# Designing a minibinder against human C11orf68

An arginine, with its long stem and charged tip, sits between an aspartate and a leucine at the start of a helix in our target, the human UPF0696 protein C11orf68.

The target sequence is: EDGFTAEHLAAEAMAADMDPWLVFDARTTPATELDAWLAKYPPSQVTRYGDPGSPNSEPVGWIAVYGQGYSPNSGDVQGLQAAWEALQTSGRPITPGTLRQLAITHHVLSGKWLMHLAPGFKLDHAWAGIARAVVEGQLQVAKVSPRAKEGGRQVICVYTDDFTDRLGVLEADSAIRAAGIKCLLTYKPDVYTYLGIYRANRWHLCPTLYESRFQLGGSARGSRVLDRANNVELT

The starting minibinder, 80 residues long, is: SETIEVTVTEETSPEEVAEEIVKALEEGAEKVRLTAYGREALERALEAIVIVAKRLGYRITVTIEKEDGKTIYTISLEKE

Predicted starting complex, target first:
């Protein structure tokens, strides 16, 4: 409907990151307070800019829950970005392996499972399940976008600390499924986000490393996970 | 219906295991089961599986099962 560009999407992401966040921080807040917080700030009701009748009167960029073990460390993002610019002028090939090595070298290893849900009970229920999993220690950090004025789907991001740790990523998928989530999940390393590499990019890189589909009665954890880079399906 | 069993430890070479798996599948094995004891062994087993997938050139399906402190992998061939 509207013609978003990669530059427009990046600017909107930066604005949300810079606006205030609504945070439940398990490191400083007792777990017994979580249910009241979730009831006060359901993501389907928290508005991006503080609309009348919403629980927030001011802009909200993100709603987040930090687990007991959360340690904020984005790595050397500035060095990563500088090395990326140098690489682009070097004539060397740009491949998924190149991005992986840059991320390792600069310690920008975080990534996230993403799910998109329409505003309403399903979104609020999914977020509540994820938030509880974070506070209980099965997940480390999650955030959900607030409701946009024009409507549309909202996103829940569930972070892992190292996208090169395949088992850690799979364990996060299992924890999400144990929280009752049945929708499609996709996994994107933060290195692609920091470098502004989205699905339509000139290097034909695929920022989505894994896809997870719910599967009842499977042998593992109730999901089928496709590793897109290596064409391996884990069940 | 033959199942080939391979034990993976934290000292196992993923490359050598991958060669063993590829050879077994080329010789007609229907399943390969890797037994890994502990998380580091599991990581080596997954690395071997990735090498196998790249060598074979088609999608493989891996089932991960945990059994009293060890992980059992069943490698199934699945064409796209």
């Amino acid at each position: 409907e509207d013609g978003f560009t990669a530059e427009h999407l990046a600017a909107e992401a930066m604005a949300a990151d810079m606006d205030p966040w609504l945070v439940f921080d398990a490191r400083t807040t007792p777990a017994t307070e979580l249910d009241a917080w979730l009831a006060k700030y359901p993501p389907s009701q928290v508005t991006r800019y503080g609309d009348p009748g919403s629980p927030n009167s001011e802009p909200v960029g993100w709603i987040a829950v930090y687990g007991q073990g959360y340690s904020p460390n984005s790595g050397d993002v500035q060095g990563l970005q500088a090395a990326w610019e140098a690489l682009q002028t070097s004539g060397r090939p740009i491949t998924p392996g190149t991005l992986r090595q840059l991320a390792i070298t600069h310690h920008v290893l975080s990534g996230k499972w993403l799910m998109h849900l329409a505003p309403g009970f399903k979104l609020d229920h999914a977020w509540a399940g994820i938030a509880r999993a974070v506070v209980e220690g099965q997940l480390q950090v999650a955030k959900v976008s607030p409701r946009a004025k024009e409507g549309g789907r909202q996103v829940i991001c569930v972070y892992t600390d190292d996208f090169t740790d395949r088992l850690g990523v799979l364990e996060a998928d299992s924890a999400i499924r144990a929280a009752g989530i049945k929708c499609l999940l996709t996994y994107k390393p933060d290195v692609y986000t920091y470098l502004g590499i989205y699905r339509a990019n000139r290097w034909h890189l695929c920022p989505t490393l894994y896809e997870s589909r719910f599967q009842l009665g499977g042998s593992a954890r109730g999901s089928r996970v496709l590793d897109r880079a290596n064409n391996v399906e884990l069940t | 219906s033959e199942t080939i069993e391979v034990t993976v430890t934290e000292e196992t070479s993923p490359e050598e295991v991958a060669e063993e798996i590829v050879k077994a599948l080329e010789e007609g094995a229907e399943k390969v089961r890797l037994t890994a004891y502990g998380r580091e062994a599991l990581e080596r087993a997954l690395e071997a599986i990735v090498i196998v997938a790249k060598r074979l050139g088609y999608r493989i399906t891996v089932t991960i099962e945990k059994e009293d402190g060890k992980t059992i992998y069943t490698i199934s061939l699945e064409k796209e």

Every structure and outcome here is computed, and none has been confirmed by experiment. Each variant is compared with the parent sequence, meaning the best design so far. The starting design has no reliable placement on the target.

1. If the binder adopts L42I and V50I in helix 2 and Y73I in strand 4, are they worth keeping? Result: Not especially; predicted binding stays just as poor. Two mutations modestly reshape hydrophobic side chains and the third removes an aromatic ring. The binder still finds no convincing position, so the parent sequence stays.

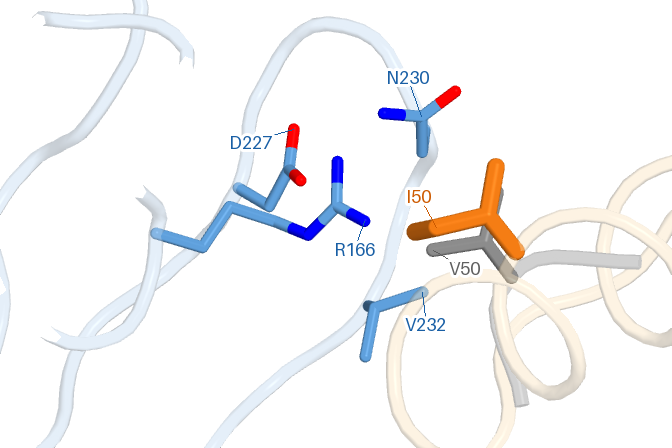
V50I is shown with the old side chain in gray, the new one in orange, and target Arg166, Asp227, Asn230 and Val232 in blue. Only one of the repeated predictions is pictured each time, with dashes for its possible hydrogen bonds; some don't hold up in repeat predictions, and the text doesn't count them.

2. Is a variant combining L42I, V50I and Y73I with K66R in strand 3 and T71Y in strand 4 going to bind worse? Result: No, it is predicted to bind far better and becomes the parent sequence. The binder now docks, with Ile42 and Tyr71 against target Leu167 and Ile50 against target Arg166 and Asn230. Only K66R and T71Y distinguish it from variant 1. A ring covering the hydrophobic leucine is a plausible reason, since binder Arg66 makes no lasting contact, but the two mutations are not separated here.

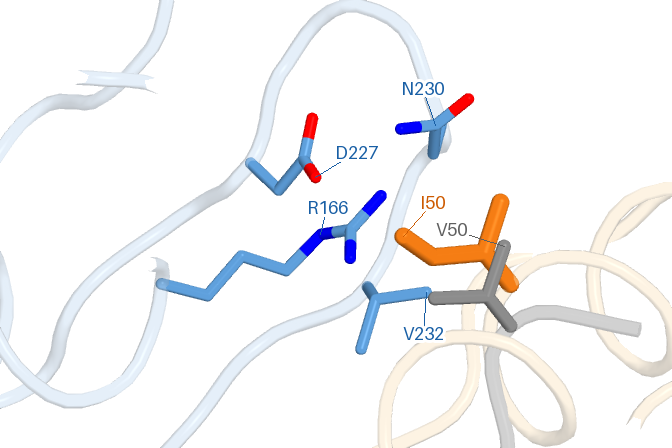
V50I is shown with target Arg166, Asp227, Asn230 and Val232.

3. Is binding enhanced by E47W in helix 2? Result: No, predicted binding is greatly diminished. Binder Glu47 only grazes target Arg166, yet with tryptophan there the binder loses its defined placement. So light a contact explains little, though a bulky neutral ring may suit this positively charged neighborhood less than an acid does. Glu47 stays.

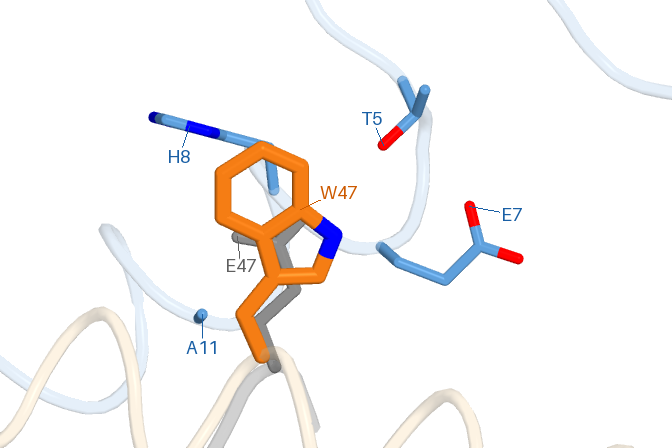
E47W is shown with the old binder laid onto the new pose, near target Thr5, Glu7, His8 and Ala11.

4. How would the strand mutations R66K, Y71V and I73Y change the binder's engagement with the target? Result: They sharply weaken modelled engagement and are dropped. No dependable docking remains. Of the three original residues, only Tyr71 steadily touches the target, at Leu167. Valine may be too short to replace it, although the other mutations could share the blame.

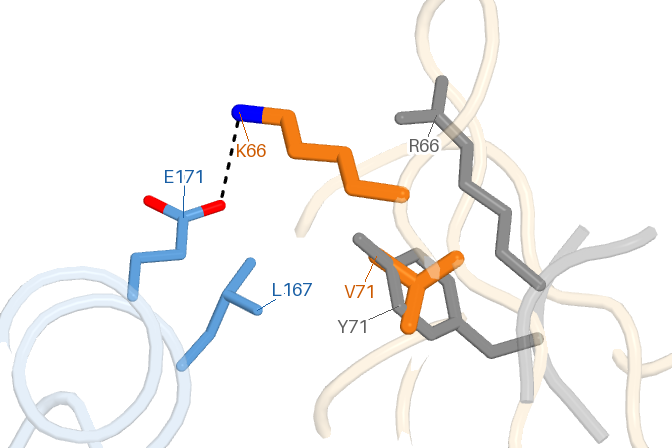
Y71V and R66K are shown with target Leu167 and Glu171.

5. Does pairing I50F with I73Y favor or disfavor binding? Result: It disfavors predicted binding, and neither is kept. Binder Phe50 retains isoleucine's contacts with target Arg166 and Asn230 and adds Val232, while position 73 stays unengaged. Binder Arg39 trades target Asp165, Leu167 and Glu171 for Asp162 and Thr164, and binder Glu43 gains a salt bridge to target Arg100. These contacts do not readily explain the decline.

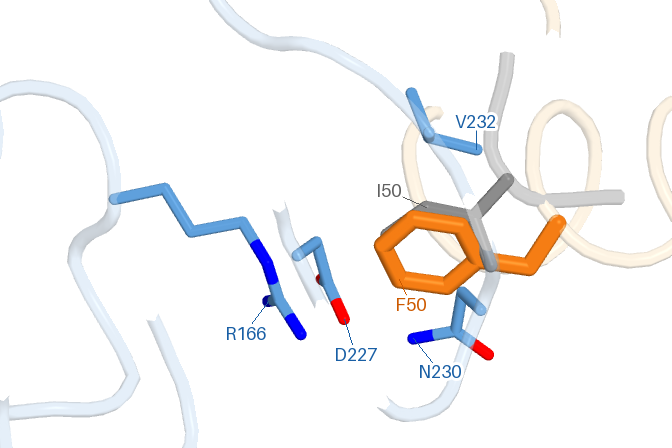
I50F is shown beside target Arg166, Asp227, Asn230 and Val232.

6. Would L46W in helix 2, with T61V and E65R in strand 3, be worth keeping? Result: Yes, computed binding improves, and all three are carried forward. Binder Trp46 keeps leucine's contact with target Arg166, and its larger ring also reaches Leu234. Binder Val61 rests on target Glu233, which threonine only skims, and Arg65 now brushes target Leu167. The binder shifts, and its Arg39 makes the same trade as in variant 5 while adding target Ile104. No single mutation can take the credit from this comparison.

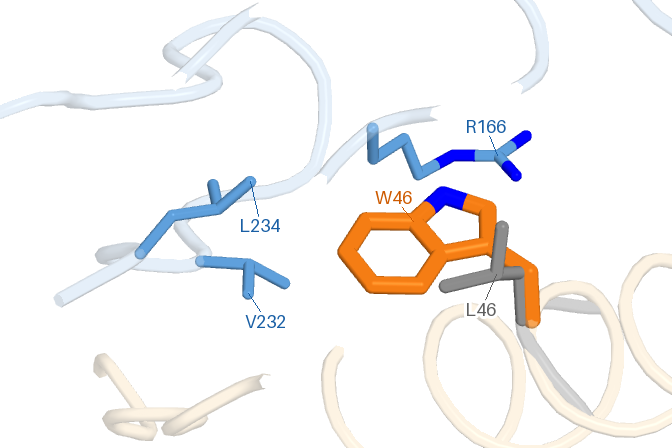
L46W is shown with the old binder laid onto the new pose, beside target Arg166, Val232 and Leu234.

7. Is the reversal R65E going to make binding worse? Result: No, the variant is expected to bind about equally. Either side chain only brushes target Leu167, which suggests that charge matters little at this strand position. A few packing contacts disappear elsewhere, including binder Tyr71 on target Leu167, without evident cost. The parent sequence keeps Arg65.

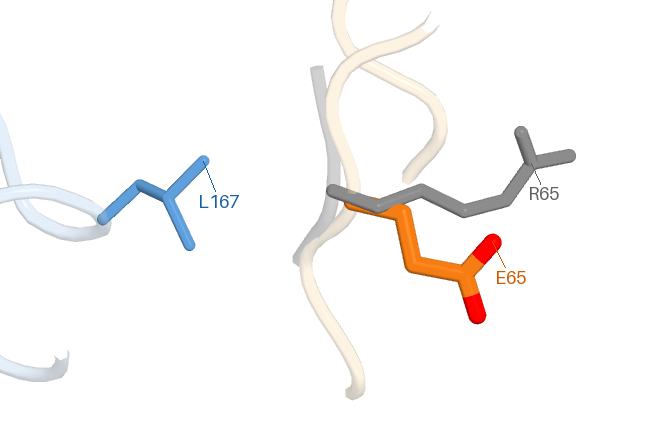
R65E is shown next to target Leu167.

8. Does V61T in strand 3 enhance binding? Result: No, predicted binding falls steeply, so Val61 stays. Threonine has nearly valine's shape but replaces a methyl with a hydroxyl, and it leans on target Thr235 instead of Glu233. Binder Arg39 returns to target Asp165 and Leu167, and binder Glu43 comes close to the like charge of Asp165. A nonpolar side chain against the stem of Glu233 may help hold the binder in a better position.

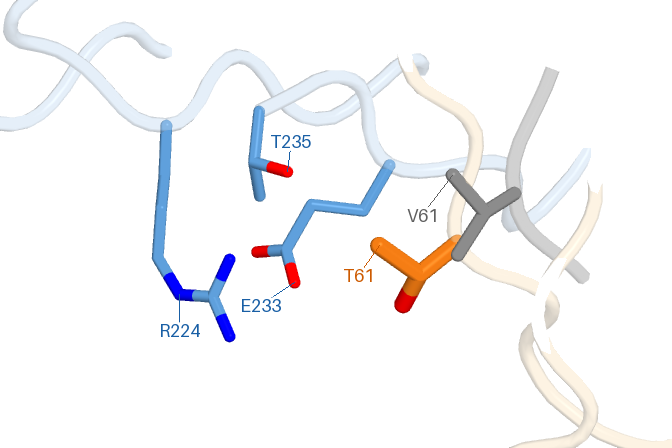
V61T is shown with target Arg224, Glu233 and Thr235.

9. How would R66K alone change engagement with the target? Result: It weakens modelled engagement, so Arg66 stays. In the current parent sequence, this strand 3 arginine forms a salt bridge with target Asp165 and lies against Leu167. Lysine sustains neither contact, and binder Arg39 leaves target Asp162 to take up those partners. Since the charge is unchanged, arginine's longer reach and flat guanidinium group probably make the difference.

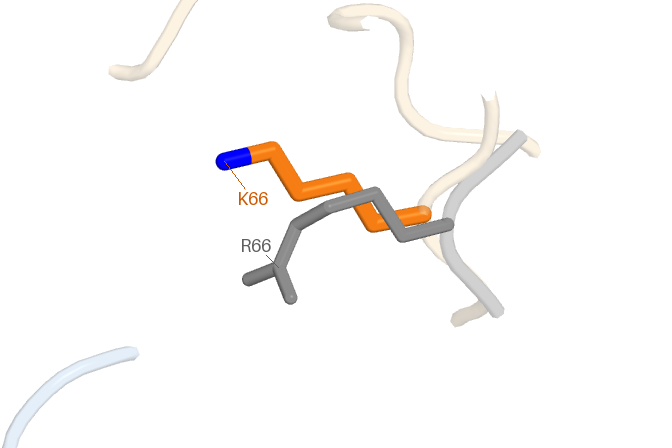
R66K is shown with the old binder laid onto the new pose and no target residue near enough to draw.

10. Does R59Y, in the loop before strand 3, favor or disfavor binding? Result: It strongly disfavors predicted binding and is discarded. Despite the nearby positive charge of target Arg224, binder Arg59 lies across Leu226, Asn231 and Glu233 and hydrogen-bonds to Asn231. Tyrosine touches only target Asn231 and Val232, without that bond. Binder Ile60 and Val61 also lose their packing, so the rigid ring may unsettle the start of the strand.

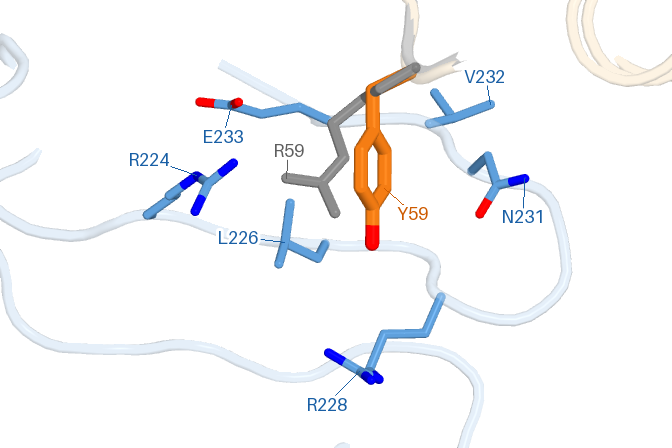
R59Y is shown among target Arg224, Leu226, Asn231, Val232 and Glu233.

11. If E20R in helix 1, K54H in helix 2 and I73Y in strand 4 are adopted, are they worth keeping? Result: Yes, predicted binding improves, giving a new parent sequence. None of the old residues holds a steady target contact. Now binder His54 touches and hydrogen-bonds to target Asn230, and Tyr73 hydrogen-bonds to target Arg166, while Arg20 stays unengaged. Binder Glu47 gains a salt bridge to target Arg100, and Ile64 settles against target Arg166 and Leu170. Tyr73 also appears in variants 4 and 5, so any benefit from it may depend on its surroundings.

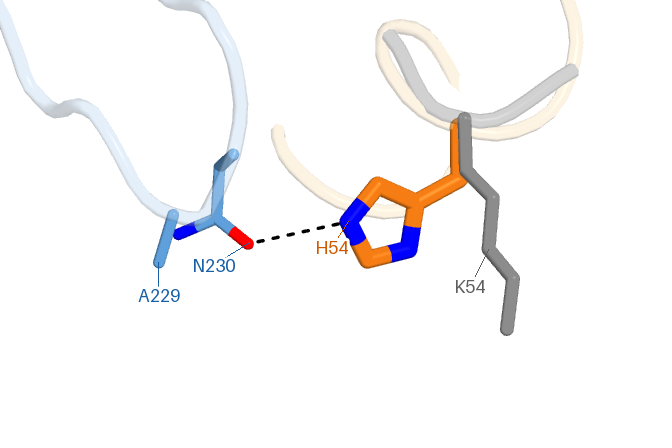
K54H is shown with target Ala229 and Asn230.

12. Is the I50T variant going to bind the target worse? Result: Yes, it is predicted to bind worse, and Ile50 stays. Threonine still touches target Asn230, but binder His54, one helical turn away, loses its hydrogen bond to that residue. The salt bridge from binder Glu47 to target Arg100 also goes, despite new packing elsewhere. Isoleucine's nonpolar bulk may seat the helix where these polar bonds can form.

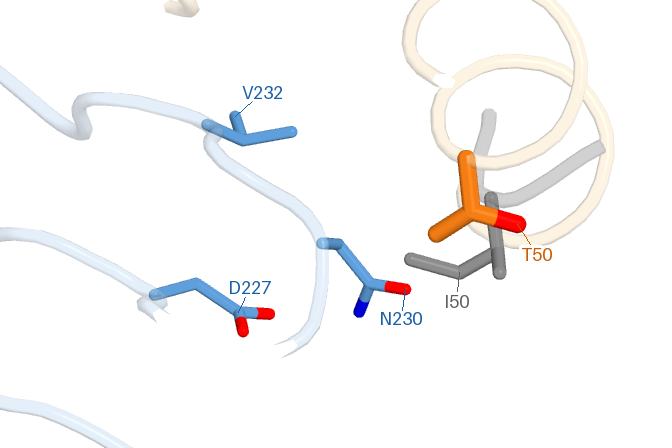
I50T is shown with target Asp227, Asn230 and Val232.

13. Is binding enhanced by V52A and H54K together in helix 2? Result: No, computed binding is diminished, and both are dropped. Binder position 52 has no lasting target contact in either form, whereas Lys54 gives up histidine's packing and hydrogen bond with target Asn230. A compact ring may meet that amide more readily than a flexible lysine does.

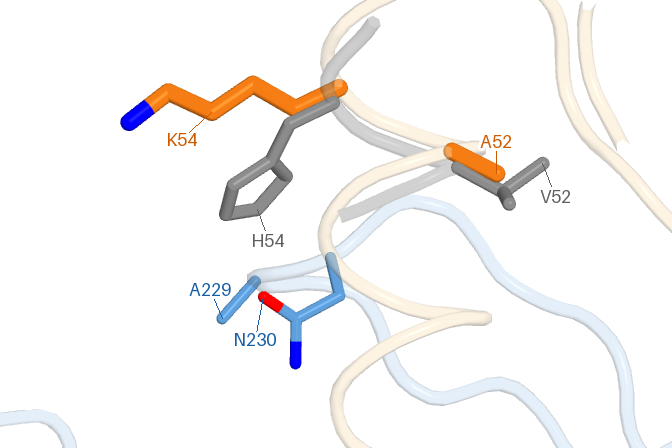
H54K and V52A are shown with target Ala229 and Asn230.

14. How would V52A by itself change engagement? Result: It leaves predicted engagement essentially unchanged, and the parent sequence stays. Neither valine nor alanine engages the target here, which points to H54K as the likely cause of the decline in variant 13. Binder Glu47 loses target Arg100 and binder Ile64 loses target Arg166 and Leu170, so those particular contacts appear dispensable.

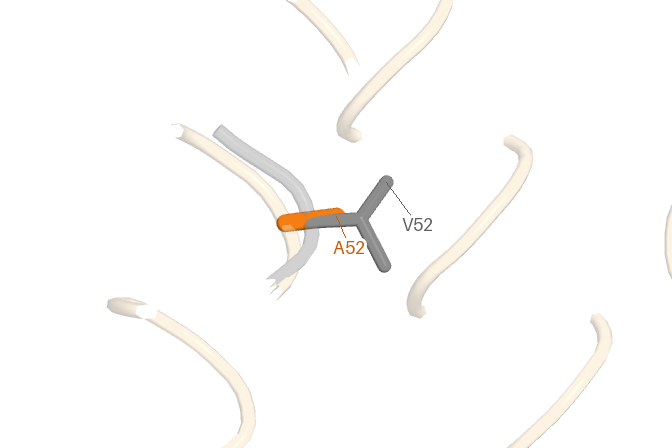
V52A is shown with no target residue near enough to draw.

The best design overall is variant 11, which docks confidently and is predicted to bind far better than the start: SETIEVTVTEETSPEEVAERIVKALEEGAEKVRLTAYGREAIERAWEAIIIVAHRLGYRIVVTIRREDGKYIYTISLEKE

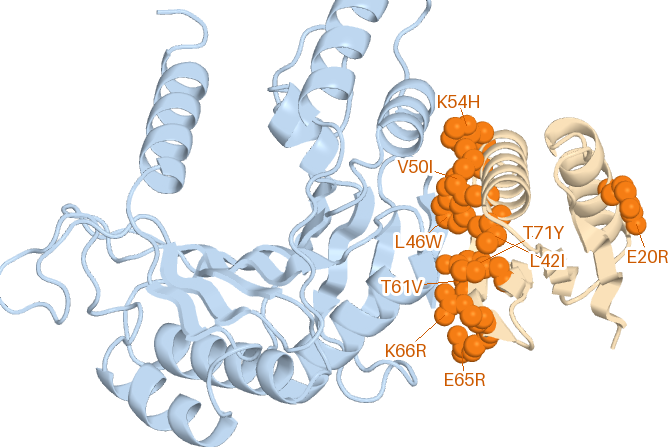
The whole final complex is shown with the target in pale blue, the binder in pale orange, and side chains that differ from the start as orange spheres.

The predictions favor a binder that meets this target with both a strand and a helix. Along the strand, binder Ile60, Val62 and Ile64 pair their backbone with target Glu233 and Thr235, while their hydrophobic side chains cover target Val232, Arg166, Leu167 and Leu170. Arginine is preferred at both ends, at position 59 by target Asn231 and at 66 by target Asp165, with nonpolar valine at 61. On the next strand, Tyr71 covers target Leu167 and Tyr73 hydrogen-bonds to target Arg166.

On the helix, the favored design places a large aromatic at 46 against target Arg166 and Leu234, with isoleucine at 50 and histidine at 54 against target Asn230. Binder Arg39 and Glu43 supply opposite charges for target Asp162 and Arg100, respectively. The predictions tolerate alanine at 52 and glutamate at 65, but argue against threonine at 50 or 61, lysine at 54 or 66, tryptophan at 47 and tyrosine at 59.